Student: The target is a DUF1330 domain-containing protein from Gammaproteobacteria: MDVLNQLYPSDSQMDRLKNSPNSGEIHLLNLFKFREQAEYADGRESTLTGREAYDLYGQPMANILKKYGAEVVFYSEITGLILGQVDDLWDSFVIVKYPSRKALLEMTSSEEFKALSIHREAGLAGQLNIETKAP

The starting nanobody is: EVQLVESGGGLVQPGGSLTLSCAASGFTVSDAYMAWYRQAPGKKRELVAYIYYNGILEYMKSVKGRFTISRDNAKNSVYLQMNSLRAEDTAVYYCAAFDLDTADLYWGQGTLVTVSS

Tutor: Every structure and outcome here is a computed prediction, without experimental confirmation.

Student: Numbering each chain sequentially, could E58F in the binder's CDR2 cost it some grip?

Tutor: Yes, the predicted grip loosens greatly. E58 hydrogen-bonds to target S46 and rests against target L48. With phenylalanine, no reliable pose emerges, suggesting that this target loop prefers a polar neighbour.

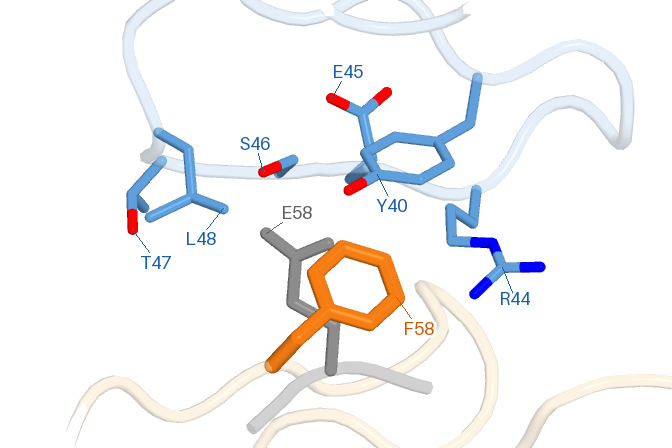
E58F near target R44, S46 and L48, with the old side chain gray, the new one orange and target residues blue. Throughout, dashed lines are the polar contacts of just the one model drawn; the text goes by what most predictions agree on, which may be fewer bonds.

Student: Should Y53R/Y59H/F98Y be considered a gain-of-binding variant?

Tutor: No, it loses much of its predicted binding. In CDR2, Y53 hydrogen-bonds to target Q59 and Y59 grazes target R44, while CDR3's F98 sits among target P60, I64, E112 and L116. The variant cannot be placed confidently, and no single mutation can be blamed.

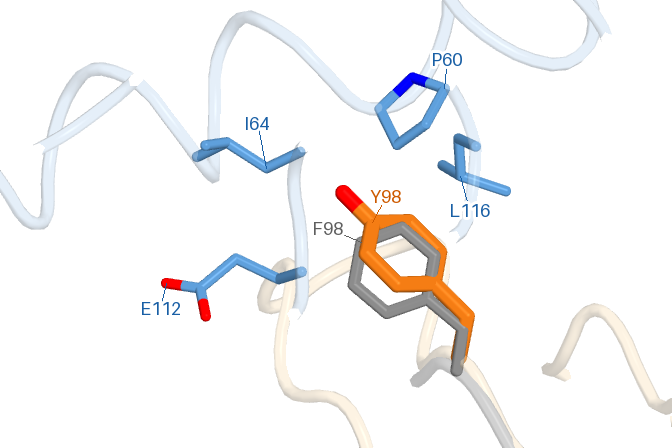
F98Y overlaid on the parent's pose, beside target P60, I64, E112 and L116.

Student: What would you expect from E58D?

Tutor: Expect stronger binding, probably. The shorter aspartate keeps the charge but gives up the hydrogen bond to target S46, only brushing R44, E45 and S46. These contacts don't explain the gain. This variant becomes the parent sequence.

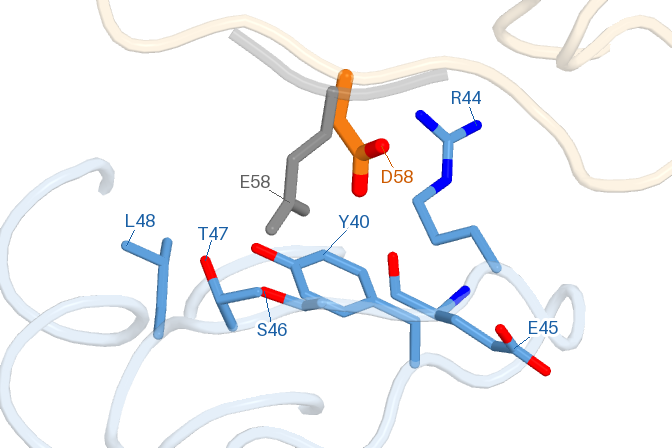
E58D beside target R44, E45, S46 and L48.

Student: Is the L100V variant a stronger binder?

Tutor: No, it's predicted to be weaker. This CDR3 position keeps its backbone hydrogen bond to target N63, but valine seems too short to reach target P60 as leucine does. Binder Y53 and L105 also lose packing against target Q59 and A115, respectively.

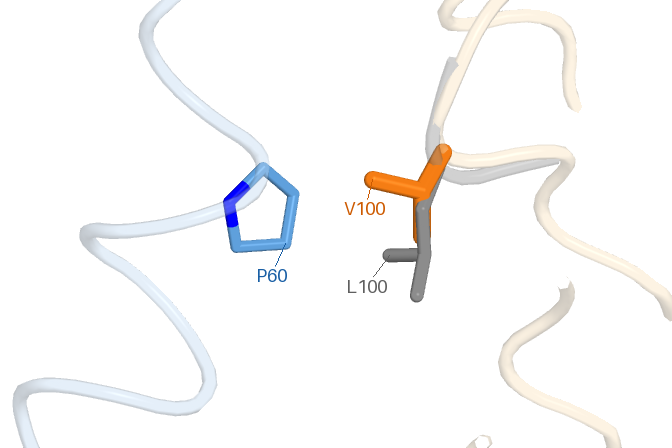
L100V beside target P60.

Student: Could S30G/Y53W/F98I loosen the binder's hold?

Tutor: Yes, the modelled hold loosens sharply. CDR1 position 30 has no steady contact either way. W53 lies against target Q59 and P60 without tyrosine's hydrogen bond, and I98 keeps target E112 and L116 but loses P60 and I64. Binder Y33 also lets go of target H119, and binder L47 loses its backbone bond to target R44. This round cannot separate the causes.

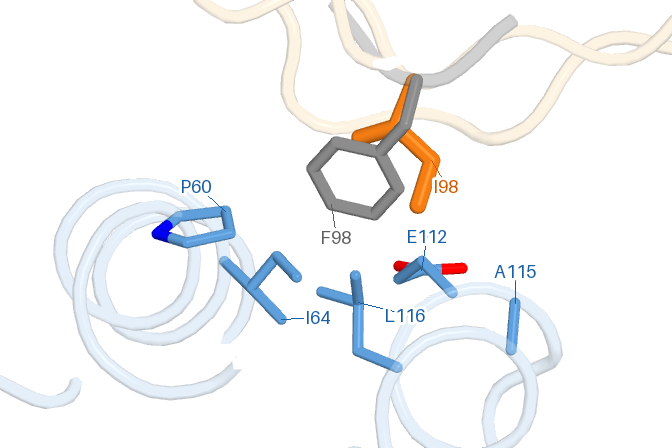
F98I among target P60, I64, E112 and L116.

Student: Does Y53N/Y59Q/F98Y count as a gain in binding?

Tutor: No, predicted binding falls steeply, leaving no dependable pose. The mutations shorten the partner of target Q59, replace a ring near target R44 and add a hydroxyl by target I64 and L116. Burying that hydroxyl may be costly, but its effect isn't isolated.

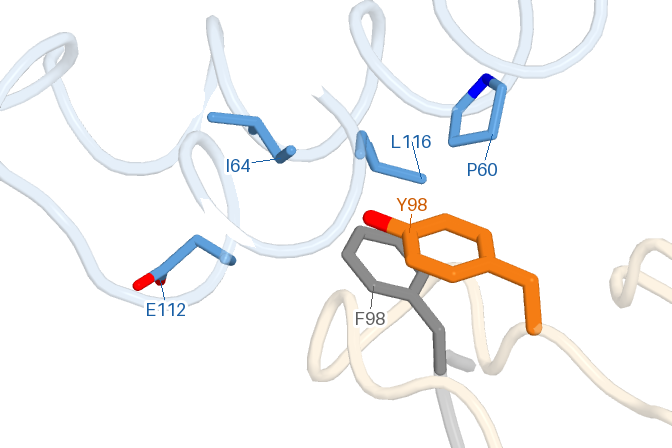
F98Y with target P60, I64, E112 and L116.

Student: What should I expect if Y33D is applied?

Tutor: Expect far weaker binding, likely. Y33 in CDR1 nestles against target L116 and H119 and hydrogen-bonds to the histidine. A short, charged aspartate probably can't fill either role, and no convincing complex forms.

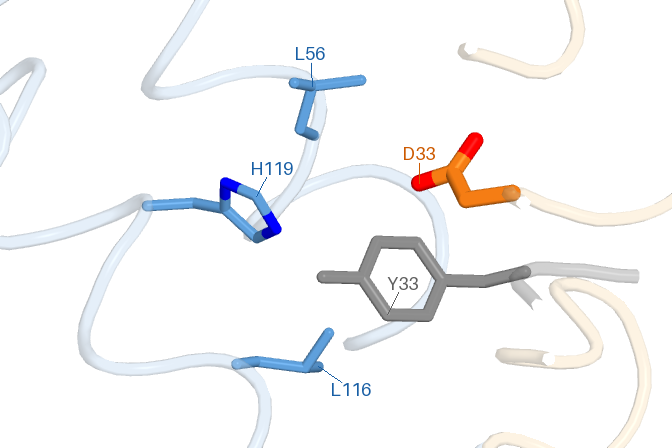
Y33D near target L56, L116 and H119.

Student: Is D58N/F98W/L105M a stronger binder?

Tutor: No, it's computed to be much weaker, with no settled pose. It removes a negative charge near target R44, enlarges the ring facing target I64 and L116, and replaces the CDR3 leucine lying along target E111, E112 and A115. Any of these could contribute.

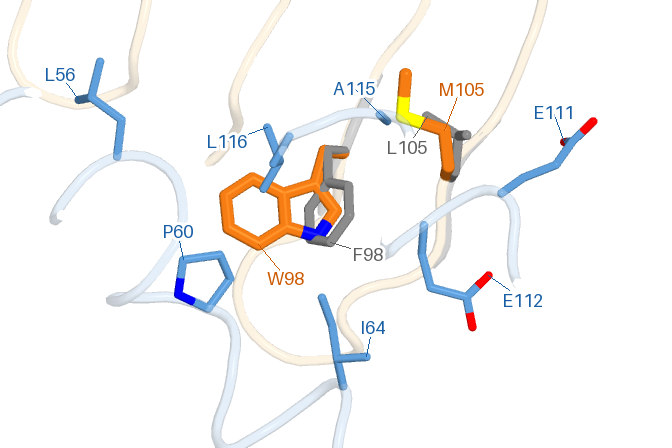
F98W/L105M overlaid on the parent's pose, near target I64, E111, E112 and L116.

Student: Could L100V/A103G cost some grip?

Tutor: Yes, the predicted grip loosens. Valine again loses target P60. Glycine in CDR3 gives up alanine's packing against target N63 and I64 but keeps the backbone bond to K67. L100V alone is also weaker, so glycine isn't necessarily harmful.

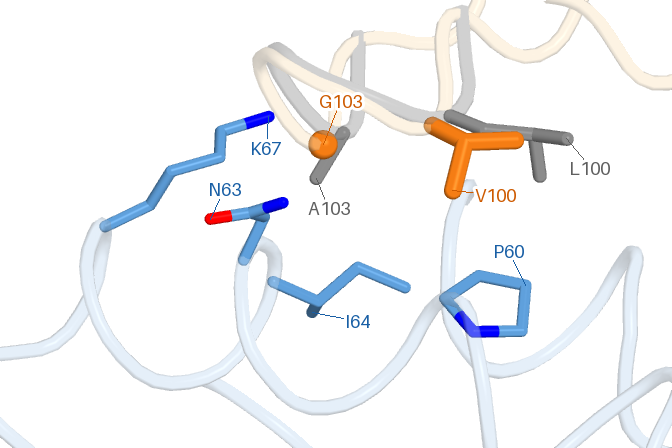
L100V/A103G beside target P60, N63, I64 and K67.

Student: Should D58P/F98L/L105V be considered a gain?

Tutor: No, it loses heavily in predicted binding, and its placement is uncertain. Proline removes the acid near target R44 and constrains the backbone, while the two smaller side chains may cover the helix around target E112 less well.

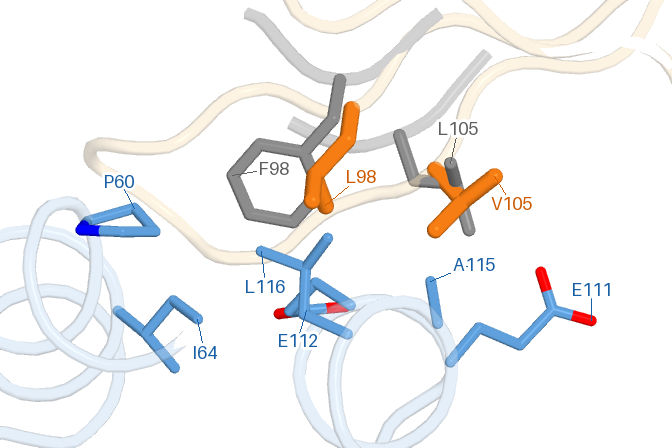
F98L/L105V overlaid on the parent's pose, near target I64, E111, E112 and L116.

Student: What would you expect from I56F/T102L/D104G?

Tutor: Much weaker binding, probably. In the parent sequence, I56 fits against target L48 and L56, T102 skims target K67, and D104 forms a salt bridge with that lysine. Glycine cannot make the bridge and phenylalanine may crowd its site, though there is no trustworthy pose to check.

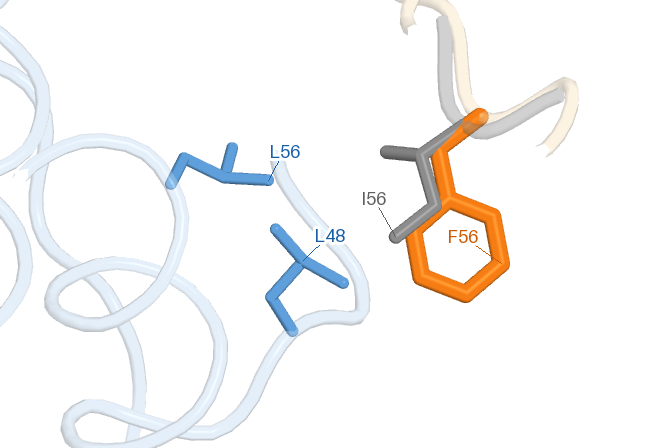
I56F overlaid on the parent's pose, beside target L48 and L56.

Student: Is Y53W alone a stronger binder?

Tutor: No, it's predicted to be far weaker. Tryptophan still touches target Q59 but loses the hydrogen bond. Binder Y33 also loses target H119, and binder D101 its backbone bond to target N63, so the larger ring may shift the whole binder.

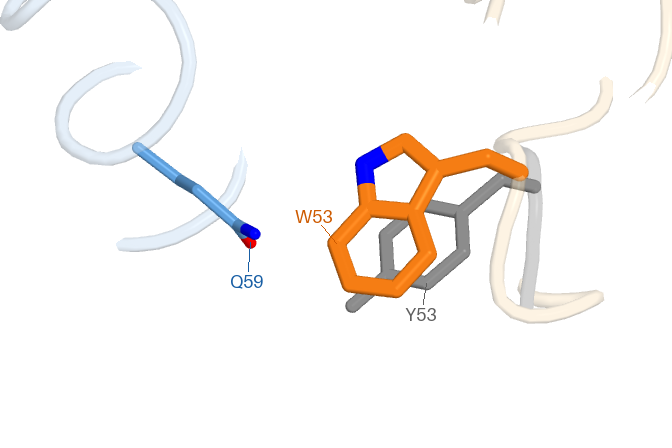
Y53W beside target Q59.

Student: Could Y33D/D58E/L105G weaken the grip?

Tutor: Yes, the modelled grip weakens greatly, and no clear pose remains. This undoes E58D, strips away a side chain lying against target E111 and E112, and removes the tyrosine at target H119, a change already very damaging alone.

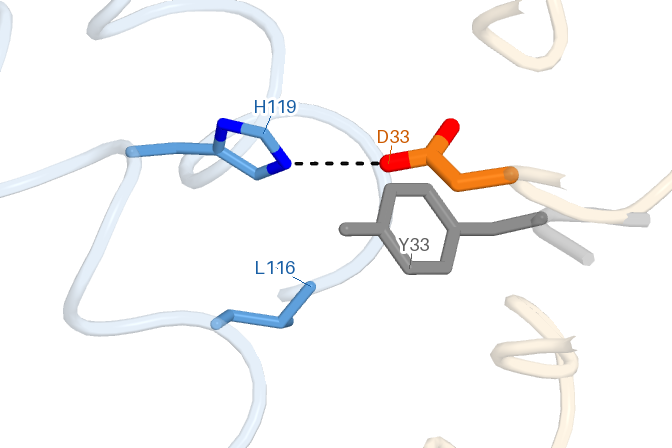
Y33D beside target L116 and H119.

Student: Should D31S/F98I be considered a gain-of-binding variant?

Tutor: Yes, it gains predicted binding and becomes the parent sequence. CDR1 position 31 has no steady contact before or after, and I98 retains only target L116. Elsewhere, binder D58 gains a salt bridge to target R44, and binder Y59 and K61 gain backbone hydrogen bonds to target R44 and D42, respectively. Binder L47 loses target R44, and binder L105 loses target A115.

A better seat on the target loop may explain the gain, though neither mutation can take sole credit. F98I also appears in the much weaker S30G/Y53W/F98I, which shows how a failed combination can hide an acceptable mutation.

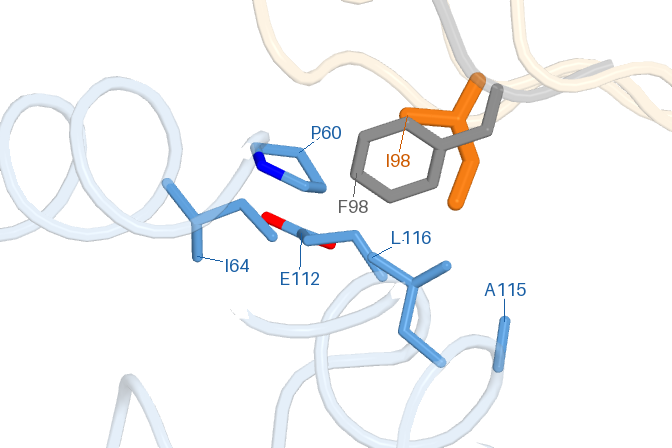
F98I near target P60, I64, E112 and L116.

Student: What would you expect with D58K/I98Y/D104E?

Tutor: Expect far weaker binding, likely, with no reliable pose. Lysine replaces the salt-bridge partner of target R44 and could repel it. Tyrosine adds bulk by target L116, and glutamate lengthens the acid paired with target K67, so the cause may be shared.

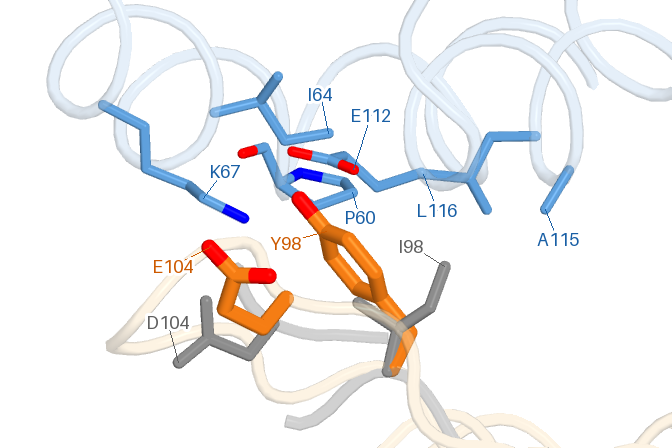
I98Y/D104E overlaid on the parent's pose, near target I64, K67, E112 and L116.

Student: Is Y52A/Y59Q/A103G a stronger binder?

Tutor: Yes, it's predicted to be stronger, and it becomes the parent sequence. In CDR2, A52 gives up tyrosine's packing and hydrogen bond at target L56, and position 59 loses its backbone bond to target R44. G103 loses packing on target N63 and I64 but keeps its bond to K67, and binder L47 leaves target I118.

In return, binder M60 meets target R44 and binder I98 reaches target E112. Smaller side chains may let the binder settle differently, but the contacts don't fully explain the gain.

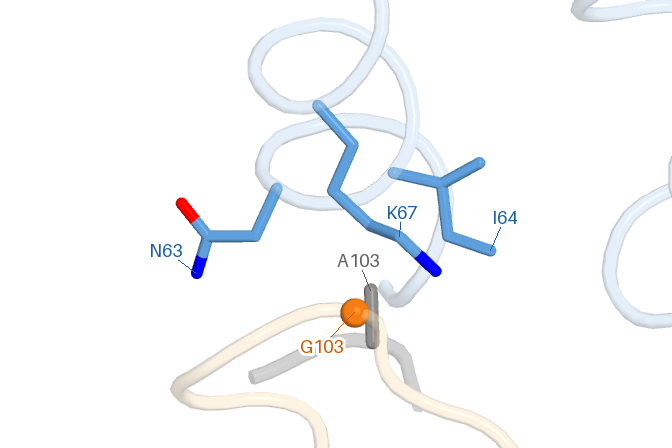
A103G beside target N63, I64 and K67.

Student: Could Y53F cost the binder some grip?

Tutor: No, the predicted grip stays about as before, and the parent sequence is kept. Phenylalanine loses the hydrogen bond to target Q59 but lies against L56, Q59 and P60, which may compensate. That suggests tryptophan's problem here is more its bulk than the missing bond.

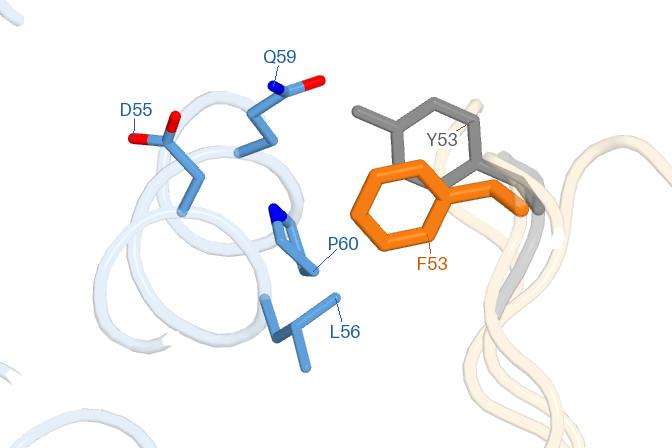
Y53F among target D55, L56, Q59 and P60.

Student: Which design is best overall?

Tutor: The one carrying D31S/Y52A/E58D/Y59Q/F98I/A103G, with a confidently modelled interface and far better predicted binding than the start: EVQLVESGGGLVQPGGSLTLSCAASGFTVSSAYMAWYRQAPGKKRELVAYIAYNGILDQMKSVKGRFTISRDNAKNSVYLQMNSLRAEDTAVYYCAAIDLDTGDLYWGQGTLVTVSS

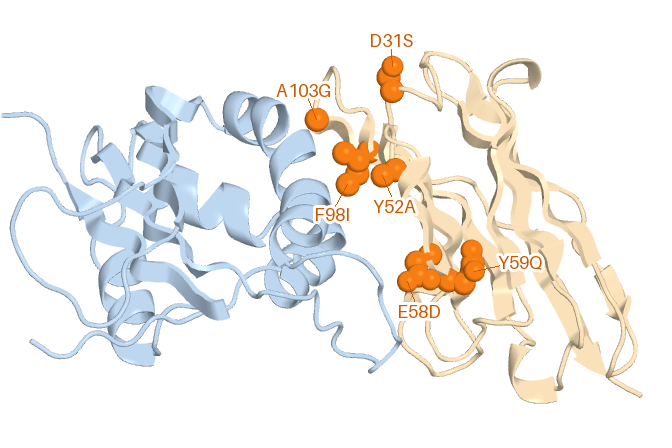
The final complex, with the target pale blue, the binder pale orange and side chains that differ from the start as orange spheres.

Student: So what does this target want from a binder?

Tutor: Along the target's helices, the predictions favor binder tyrosine 33 against L116 and H119, tyrosine or phenylalanine 53 against Q59, and leucine 100 reaching P60. The best design also sets binder Y50 and I56 against target L56, and binder I98 and L105 against target E112. Its CDR3 backbone bonds to target N63 and K67, and its D104 pairs with that lysine. At the target's loop, they favor a short acid at binder 58 facing R44, with framework M60 and K61 packing alongside.

Small residues at binder 52 and 103 are accepted in combination. The predictions disfavor Y33D, Y53W, L100V and phenylalanine at 58. Every variant with tyrosine or tryptophan at 98 also fares badly, though always alongside other mutations.